Engineer: The target is the DNA polymerase beta domain protein region from the Bacteroidota/Chlorobiota group.

Target sequence: METTQNIANKLSKLKVRLKERYPISSMALFGSYARNEQTDTSDVDIMVEFDGKIGIRFIDLANEIEKALGLKVDLVSKKGIKEQYLNTILSDLIYV

Starting nanobody, numbered sequentially: EVQLVESGGGLVQPGGSLRLSCTASGMIEKAKFIGWYRQAPGNQRELAATITRYYQEIYADSVKGRFTISRDKNTVYLQMNSLKPEDTAVYYCHLSLGLGGDAENQYWGQGTQVTVSS

Predicted structure:
Amino acid sequence: METTQNIANKLSKLKVRLKERYPISSMALFGSYARNEQTDTSDVDIMVEFDGKIGIRFIDLANEIEKALGLKVDLVSKKGIKEQYLNTILSDLIYV
Amino acid sequence: EVQLVESGGGLVQPGGSLRLSCTASGMIEKAKFIGWYRQAPGNQRELAATITRYYQEIYADSVKGRFTISRDKNTVYLQMNSLKPEDTAVYYCHLSLGLGGDAENQYWGQGTQVTVSS
């Protein structure tokens, strides 16, 4: 089981490389990892914001993050998520 | 194992509409992505539309504004409006459990033909 601090550190380093290829403006953990409630089967929930067009490359980004972490990832775009989910997510964010 | 069953394809005139359905056997709640890819003869299979666990909708530029993806329990739908001859393809339901897109974590339906012809 990965700790929240370990995942945040890995993502912070990974974000530097990802920004070279993807128009990422911010990246944050949310969900069980942000609340320190994760189990061995928990997905890593990640919110991203973009400062450019992402389109279908969103899928490539999600896959790349999963390969780099070796864990299941739920990638969520801040602009793309329905408002009813956004308020809950914003209360938990840990930016990297 | 996940089983995906598509329906709703057919022959339609340009400007027409079709609605595709895909029923997934019990795994849709775990899907990172569930949606539709399409393949025209001689082309590579390409994404048309997909939807995430958080109901985030992702569309290829070629269909954005004309296609709408939605999901309800174990079924995902693709409403295709203002159809063009360029939309002619076999449409495959696709479910991904994630893990970097590895083949053993992805499932495909048998495909349903959509033909847009005058």

Analyst: All structures and substitution effects here are computed predictions, not measurements.

Engineer: The binder's Gly98, in CDR3, only grazes target Glu66. Does G98Q leave affinity intact?

Analyst: No, predicted affinity drops. Gln98 rests against target Lys72, and neighboring contacts shift: binder Leu99 gains target Ala62 and Val73, while binder Phe33, Leu47 and Tyr54 each lose a contact. A side chain here may disturb the wider fit, so Gly98 stays.

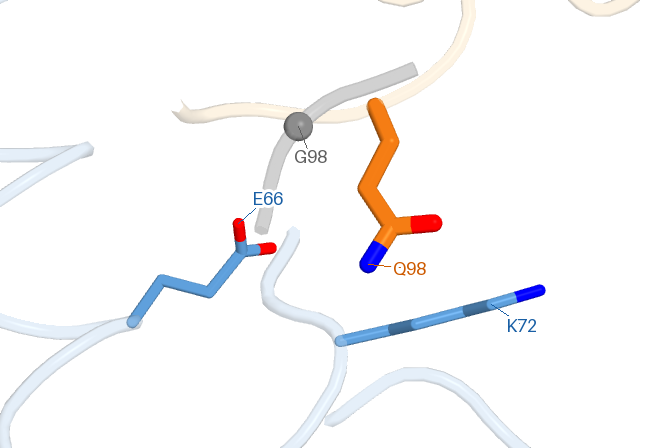
G98Q near target Glu66 and Lys72, with the old side chain gray, the new one orange and target residues blue. These views use one predicted model apiece and draw its polar contacts as dashes; the discussion ignores those that don't recur across predictions.

Engineer: In CDR2, binder Tyr55 lies against target Lys82 and Tyr85. Is Y55D a help, a hindrance or neither?

Analyst: A predicted help, and this variant becomes the incumbent. Asp55 keeps both contacts and adds hydrogen bonds to target Gln84 and Tyr85. Those bonds, plus a negative charge near Lys82, probably outweigh binder Tyr54 losing target Ile81.

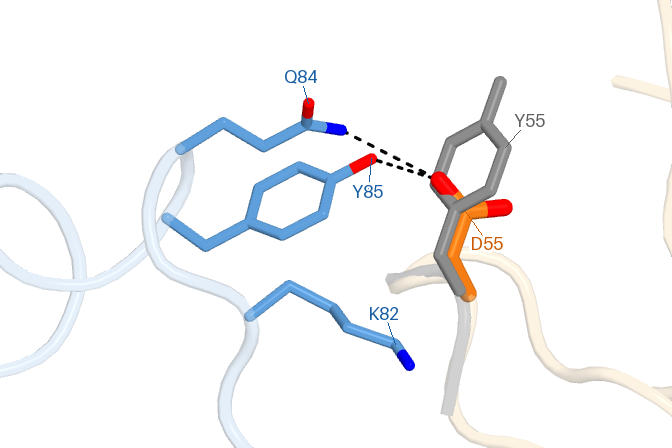
Y55D with target Lys82, Gln84 and Tyr85.

Engineer: Binder Asp102, in CDR3, brushes target Lys67. Does D102E hurt binding?

Analyst: No, modelled binding is essentially unchanged. The longer Glu102 finds no lasting partner, which suggests a peripheral position. The incumbent keeps Asp102.

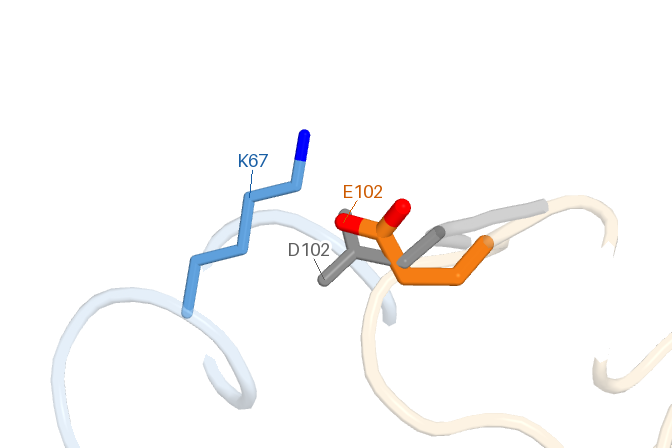
D102E with target Lys67.

Engineer: The backbone of binder Gly100, also in CDR3, hydrogen-bonds to target Glu66. Does G100P improve affinity?

Analyst: No, predicted affinity is steady, and Gly100 stays. Proline has no backbone amide hydrogen and loses that bond, but meets target Ile59. Binder Tyr54, Gln56 and Leu99 gain packing while Phe33 and Leu47 lose some, so the changes may cancel.

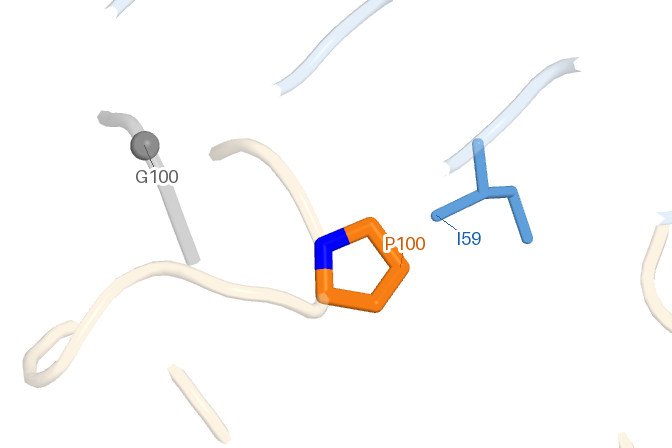
G100P by target Ile59, with the old binder laid onto the new pose.

Engineer: Binder Glu57, in CDR2, forms a salt bridge with target Lys82. What would you expect from E57L?

Analyst: Expect weaker binding. Leu57 has no stable target contact, and binder Phe33 loses target Phe58. Removing the charge pair is the likely cost, so Glu57 remains.

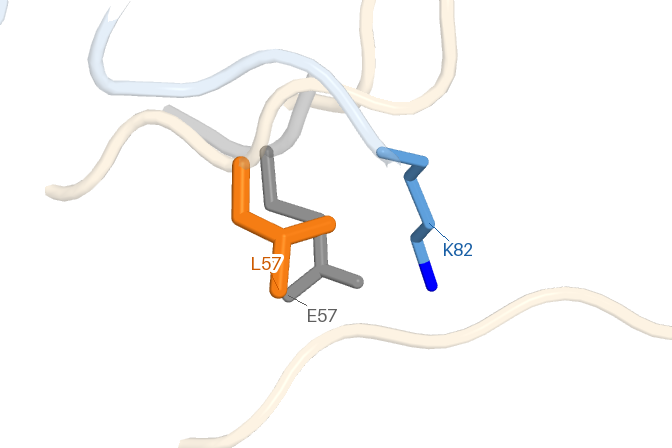
E57L with target Lys82.

Engineer: Binder Asp55 touches target Lys82 and hydrogen-bonds to Gln84 and Tyr85. Is D55F likely to strengthen binding?

Analyst: No, it is predicted to weaken it. Phe55 retains only packing against target Tyr85. Its ring offers neither the charge nor the hydrogen bonds, which probably explains the drop.

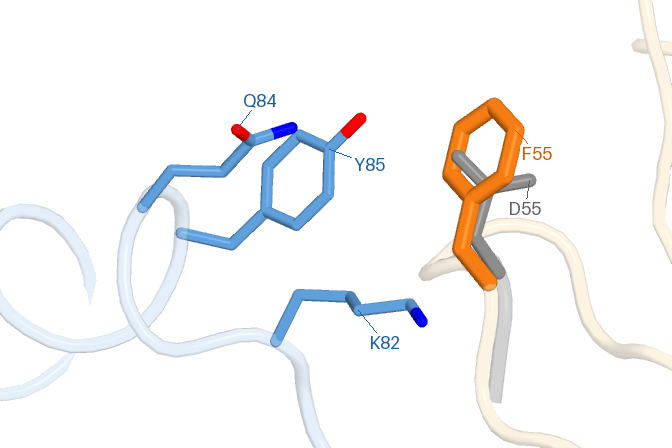
D55F with target Lys82, Gln84 and Tyr85.

Engineer: Back at binder Gly100, with its backbone bond to target Glu66, does G100T leave affinity intact?

Analyst: No, computed affinity drops sharply. Thr100 loses the bond and only skims target Asn63, while binder Leu99 shifts its packing from target Lys72 to Glu66. Proline gives up the same bond without penalty, so threonine may lack compensating packing or fit the loop poorly.

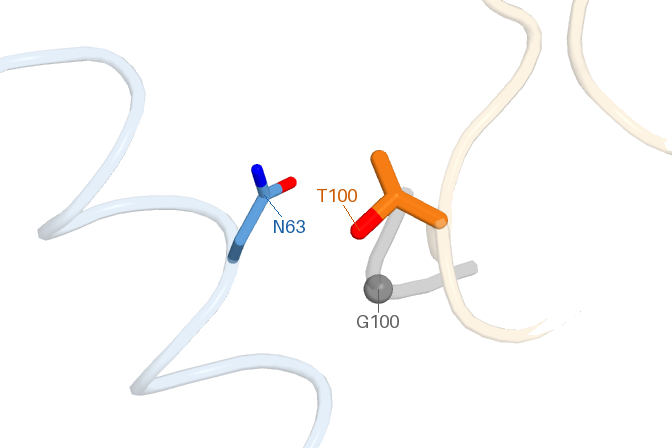
G100T by target Asn63, with the old binder laid onto the new pose.

Engineer: D55N removes the charge from binder Asp55, beside target Lys82, Gln84 and Tyr85. What is your verdict?

Analyst: A hindrance, by prediction. Asn55 still touches target Lys82 but loses the hydrogen bonds and the Tyr85 packing. Since the two side chains are similar in size, the carboxylate itself seems to matter. Asp55 stays.

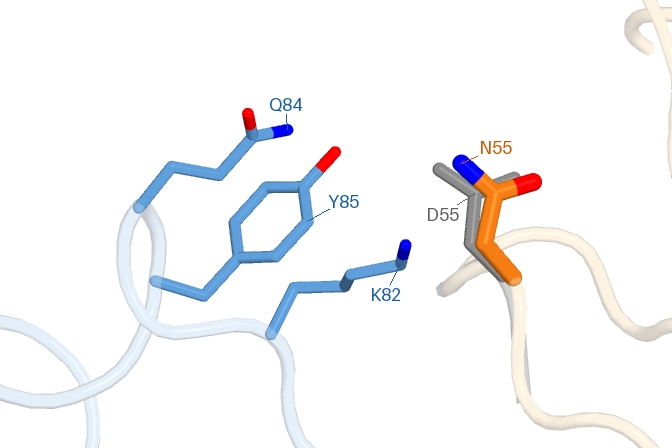
D55N with target Lys82, Gln84 and Tyr85.

Engineer: Binder Tyr54, in CDR2, nestles among target Phe30, Asp74, Val76, Tyr85 and Ile89. Does Y54I hurt binding?

Analyst: Yes, it hurts predicted binding. Ile54 reaches only Val76 and Tyr85 of that group, and binder Leu47 and Arg53 also lose packing. A smaller, branched side chain apparently cannot fill the ring's space.

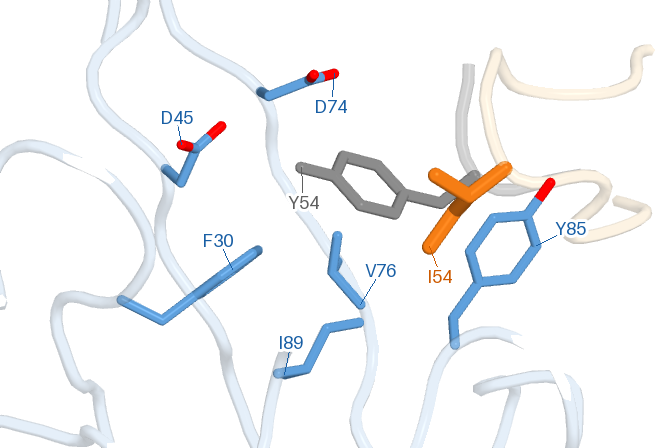
Y54I with target Phe30, Asp45, Asp74, Val76, Tyr85 and Ile89.

Engineer: Next door, binder Arg53 forms salt bridges with target Asp43 and Asp74. Tell me whether R53K improves affinity.

Analyst: Yes, predicted affinity improves, and the incumbent now carries R53K with Y55D. Lysine keeps both bridges, while binder Asp55 trades packing against target Lys82 for a backbone hydrogen bond. The shorter cation may let CDR2 settle better, though its own unchanged contacts don't explain the gain.

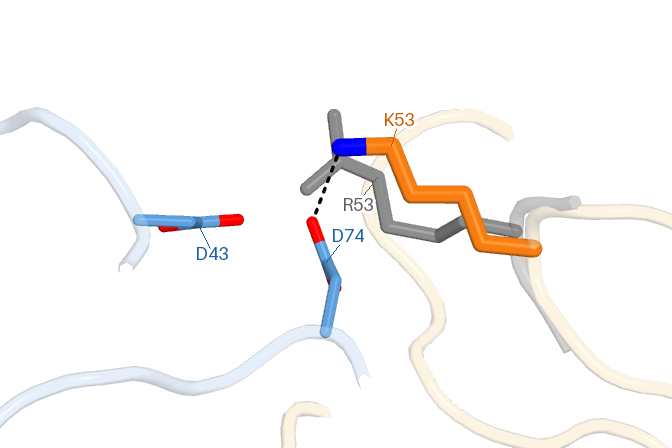
R53K with target Asp43 and Asp74.

Engineer: Binder Gly98 still makes only glancing contact with target Glu66. What would you expect from G98I?

Analyst: Expect much weaker binding. Ile98 scarcely reaches target Glu66 and Lys72, while binder Phe33 loses target Phe58 and Ala62, and binder Thr50 loses target Ile59. As with glutamine, added bulk seems to unsettle packing along that helix.

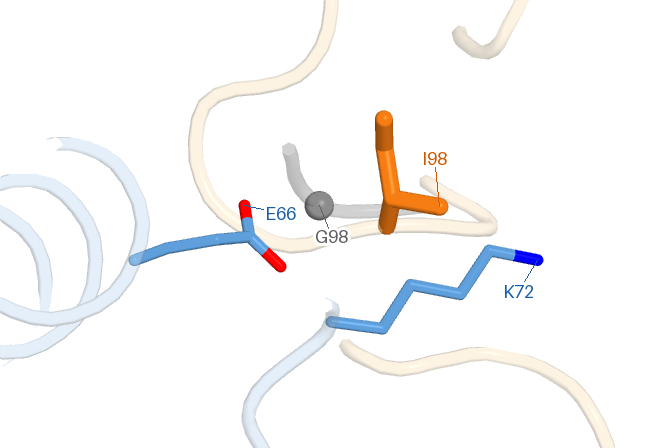
G98I with target Glu66 and Lys72.

Engineer: Binder Gln56, in CDR2, sits against target Ser77 and hydrogen-bonds to its backbone. Is Q56W likely to strengthen binding?

Analyst: No, modelled binding is far weaker. Trp56 touches target Phe58, Ser77 and Gly80, but the hydrogen bond disappears. The large ring is probably a poor replacement for a well-placed amide.

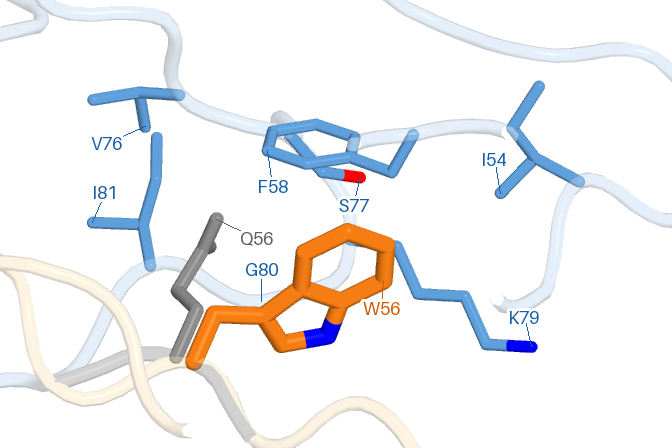
Q56W amid target residues including Phe58, Ser77 and Gly80.

Engineer: G100L puts leucine where the binder's glycine backbone bonds to target Glu66. Does it leave affinity intact?

Analyst: No, predicted affinity falls steeply. Like proline, Leu100 exchanges the bond for contact with target Ile59, but here binder Phe33 loses Ile59 as well as Phe58 and Ala62 on the target. Leucine may crowd that ring off the helix.

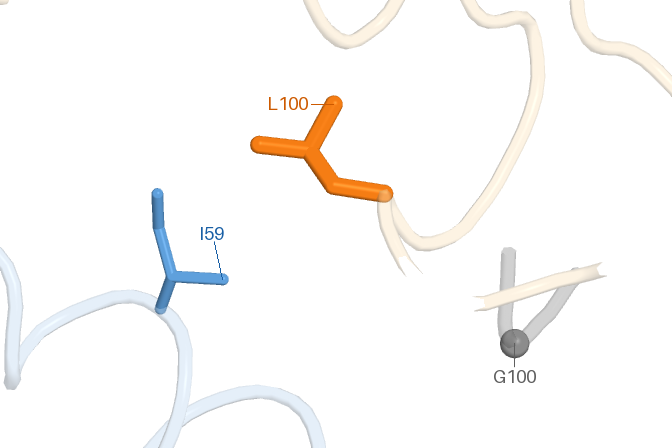
G100L by target Ile59, with the old binder laid onto the new pose.

Engineer: Binder Asp55 now hydrogen-bonds to target Tyr85 and has a backbone bond with Lys82. Does D55W help, hinder or neither?

Analyst: It greatly hinders predicted binding. Trp55 leans on both residues but bonds to neither, and binder Glu57 loses its salt bridge to target Lys82. The bulky ring likely disrupts this polar network.

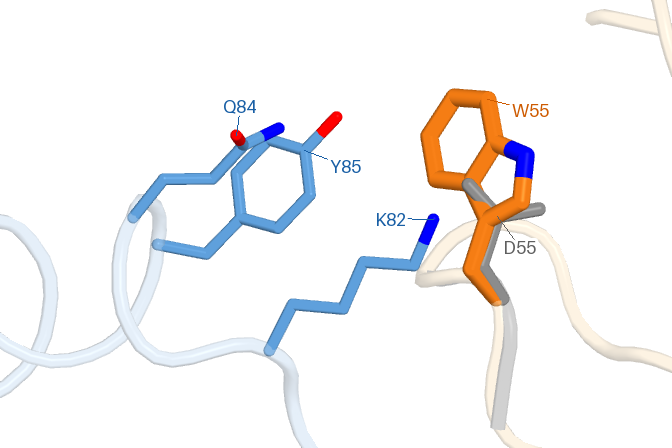
D55W with target Lys82, Gln84 and Tyr85.

Engineer: D55G removes that binder side chain from beside target Lys82 and Tyr85 altogether. Does it hurt?

Analyst: Yes, computed binding suffers badly. Gly55 loses both bonds and merely brushes target Gly80 and Lys82. Smallness alone therefore seems not to be aspartate's advantage, and glycine may also loosen the loop.

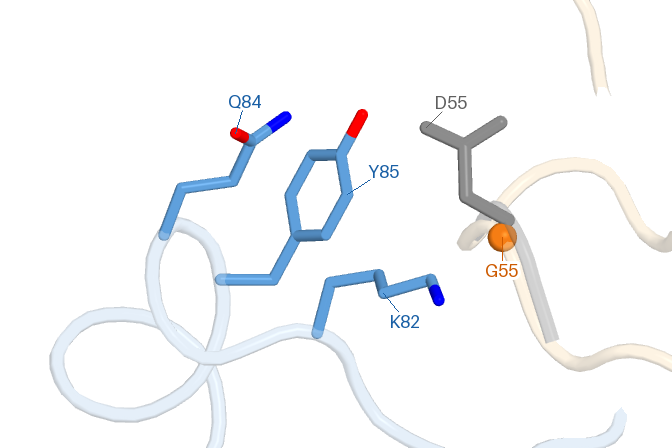
D55G with target Lys82, Gln84 and Tyr85.

Engineer: The incumbent's Tyr54 contacts target Phe30, Asp74, Val76 and Tyr85, and hydrogen-bonds to Asp45. Does Y54F improve affinity?

Analyst: No, predicted affinity holds steady. Phe54 preserves the packing without the hydrogen bond. Together with the isoleucine variant, this suggests the ring matters more than the hydroxyl. Tyr54 stays.

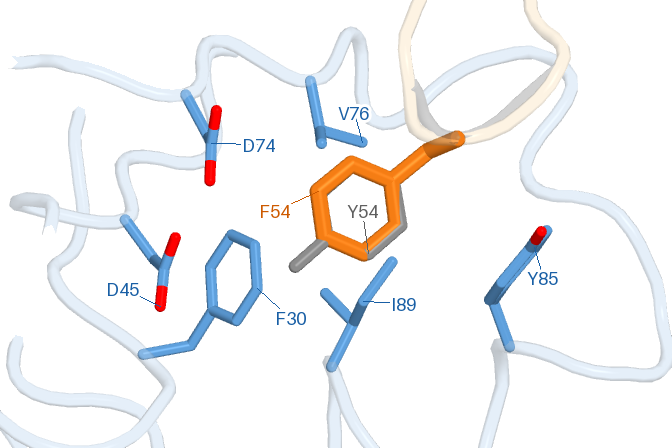
Y54F with target Phe30, Asp45, Asp74, Val76, Tyr85 and Ile89.

Engineer: Binder Leu99, in CDR3, rests on target Lys72 and bonds through its backbone to Glu66. Is L99F likely to strengthen binding?

Analyst: No, it is predicted to weaken it greatly. Phe99 keeps both interactions, although binder Asp55 loses its backbone bond to target Lys82 and its packing against Tyr85. The local contacts don't explain so large a drop.

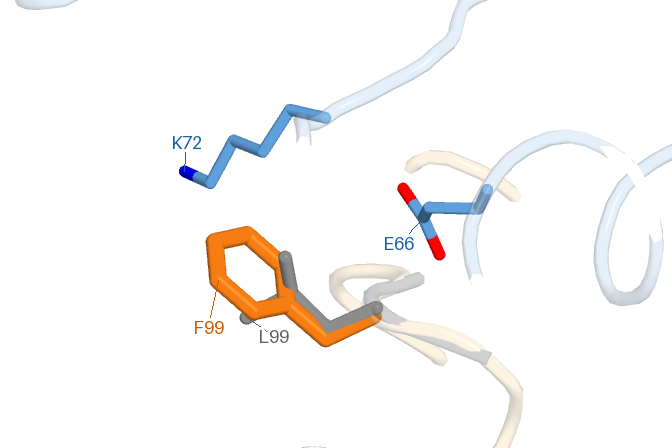
L99F with target Glu66 and Lys72.

Engineer: Which design is best overall?

Analyst: The one carrying R53K and Y55D, predicted to bind far better than the start, with a confidently modelled interface.

Its sequence: EVQLVESGGGLVQPGGSLRLSCTASGMIEKAKFIGWYRQAPGNQRELAATITKYDQEIYADSVKGRFTISRDKNTVYLQMNSLKPEDTAVYYCHLSLGLGGDAENQYWGQGTQVTVSS

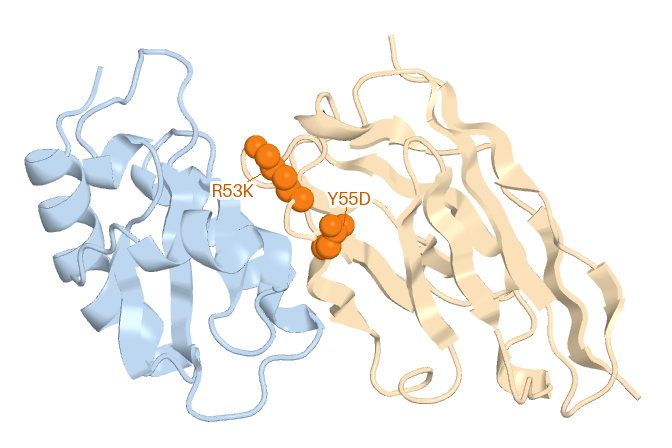
The final complex, with the target pale blue, the binder pale orange and the side chains changed by R53K and Y55D as orange spheres.

Engineer: What does this target want from a binder?

Analyst: The predictions favor a CDR2 with closely matched chemistry. Binder position 53 prefers lysine to arginine against target Asp43 and Asp74, which binder Lys32 also engages. Position 54 suits an aromatic ring, with the hydroxyl optional. Position 55 favors aspartate beside target Lys82 and Tyr85. Binder Gln56 supplies an amide for the backbone of target Ser77, and binder Glu57 an acid for target Lys82.

Elsewhere, binder Phe33, Leu47, Thr50 and Ile58 cover the target's hydrophobic Ile56, Phe58, Ile59 and Ala62, and binder Asp61 pairs with target Lys53, though no variant tests these positions directly. In CDR3, the predictions favor keeping Gly98, Leu99 and Gly100 near target Glu66 and Lys72, with proline tolerated at 100. They disfavor other added bulk in that stretch, removing the acids at binder positions 55 and 57, and trading CDR2 hydrogen bonds for large rings.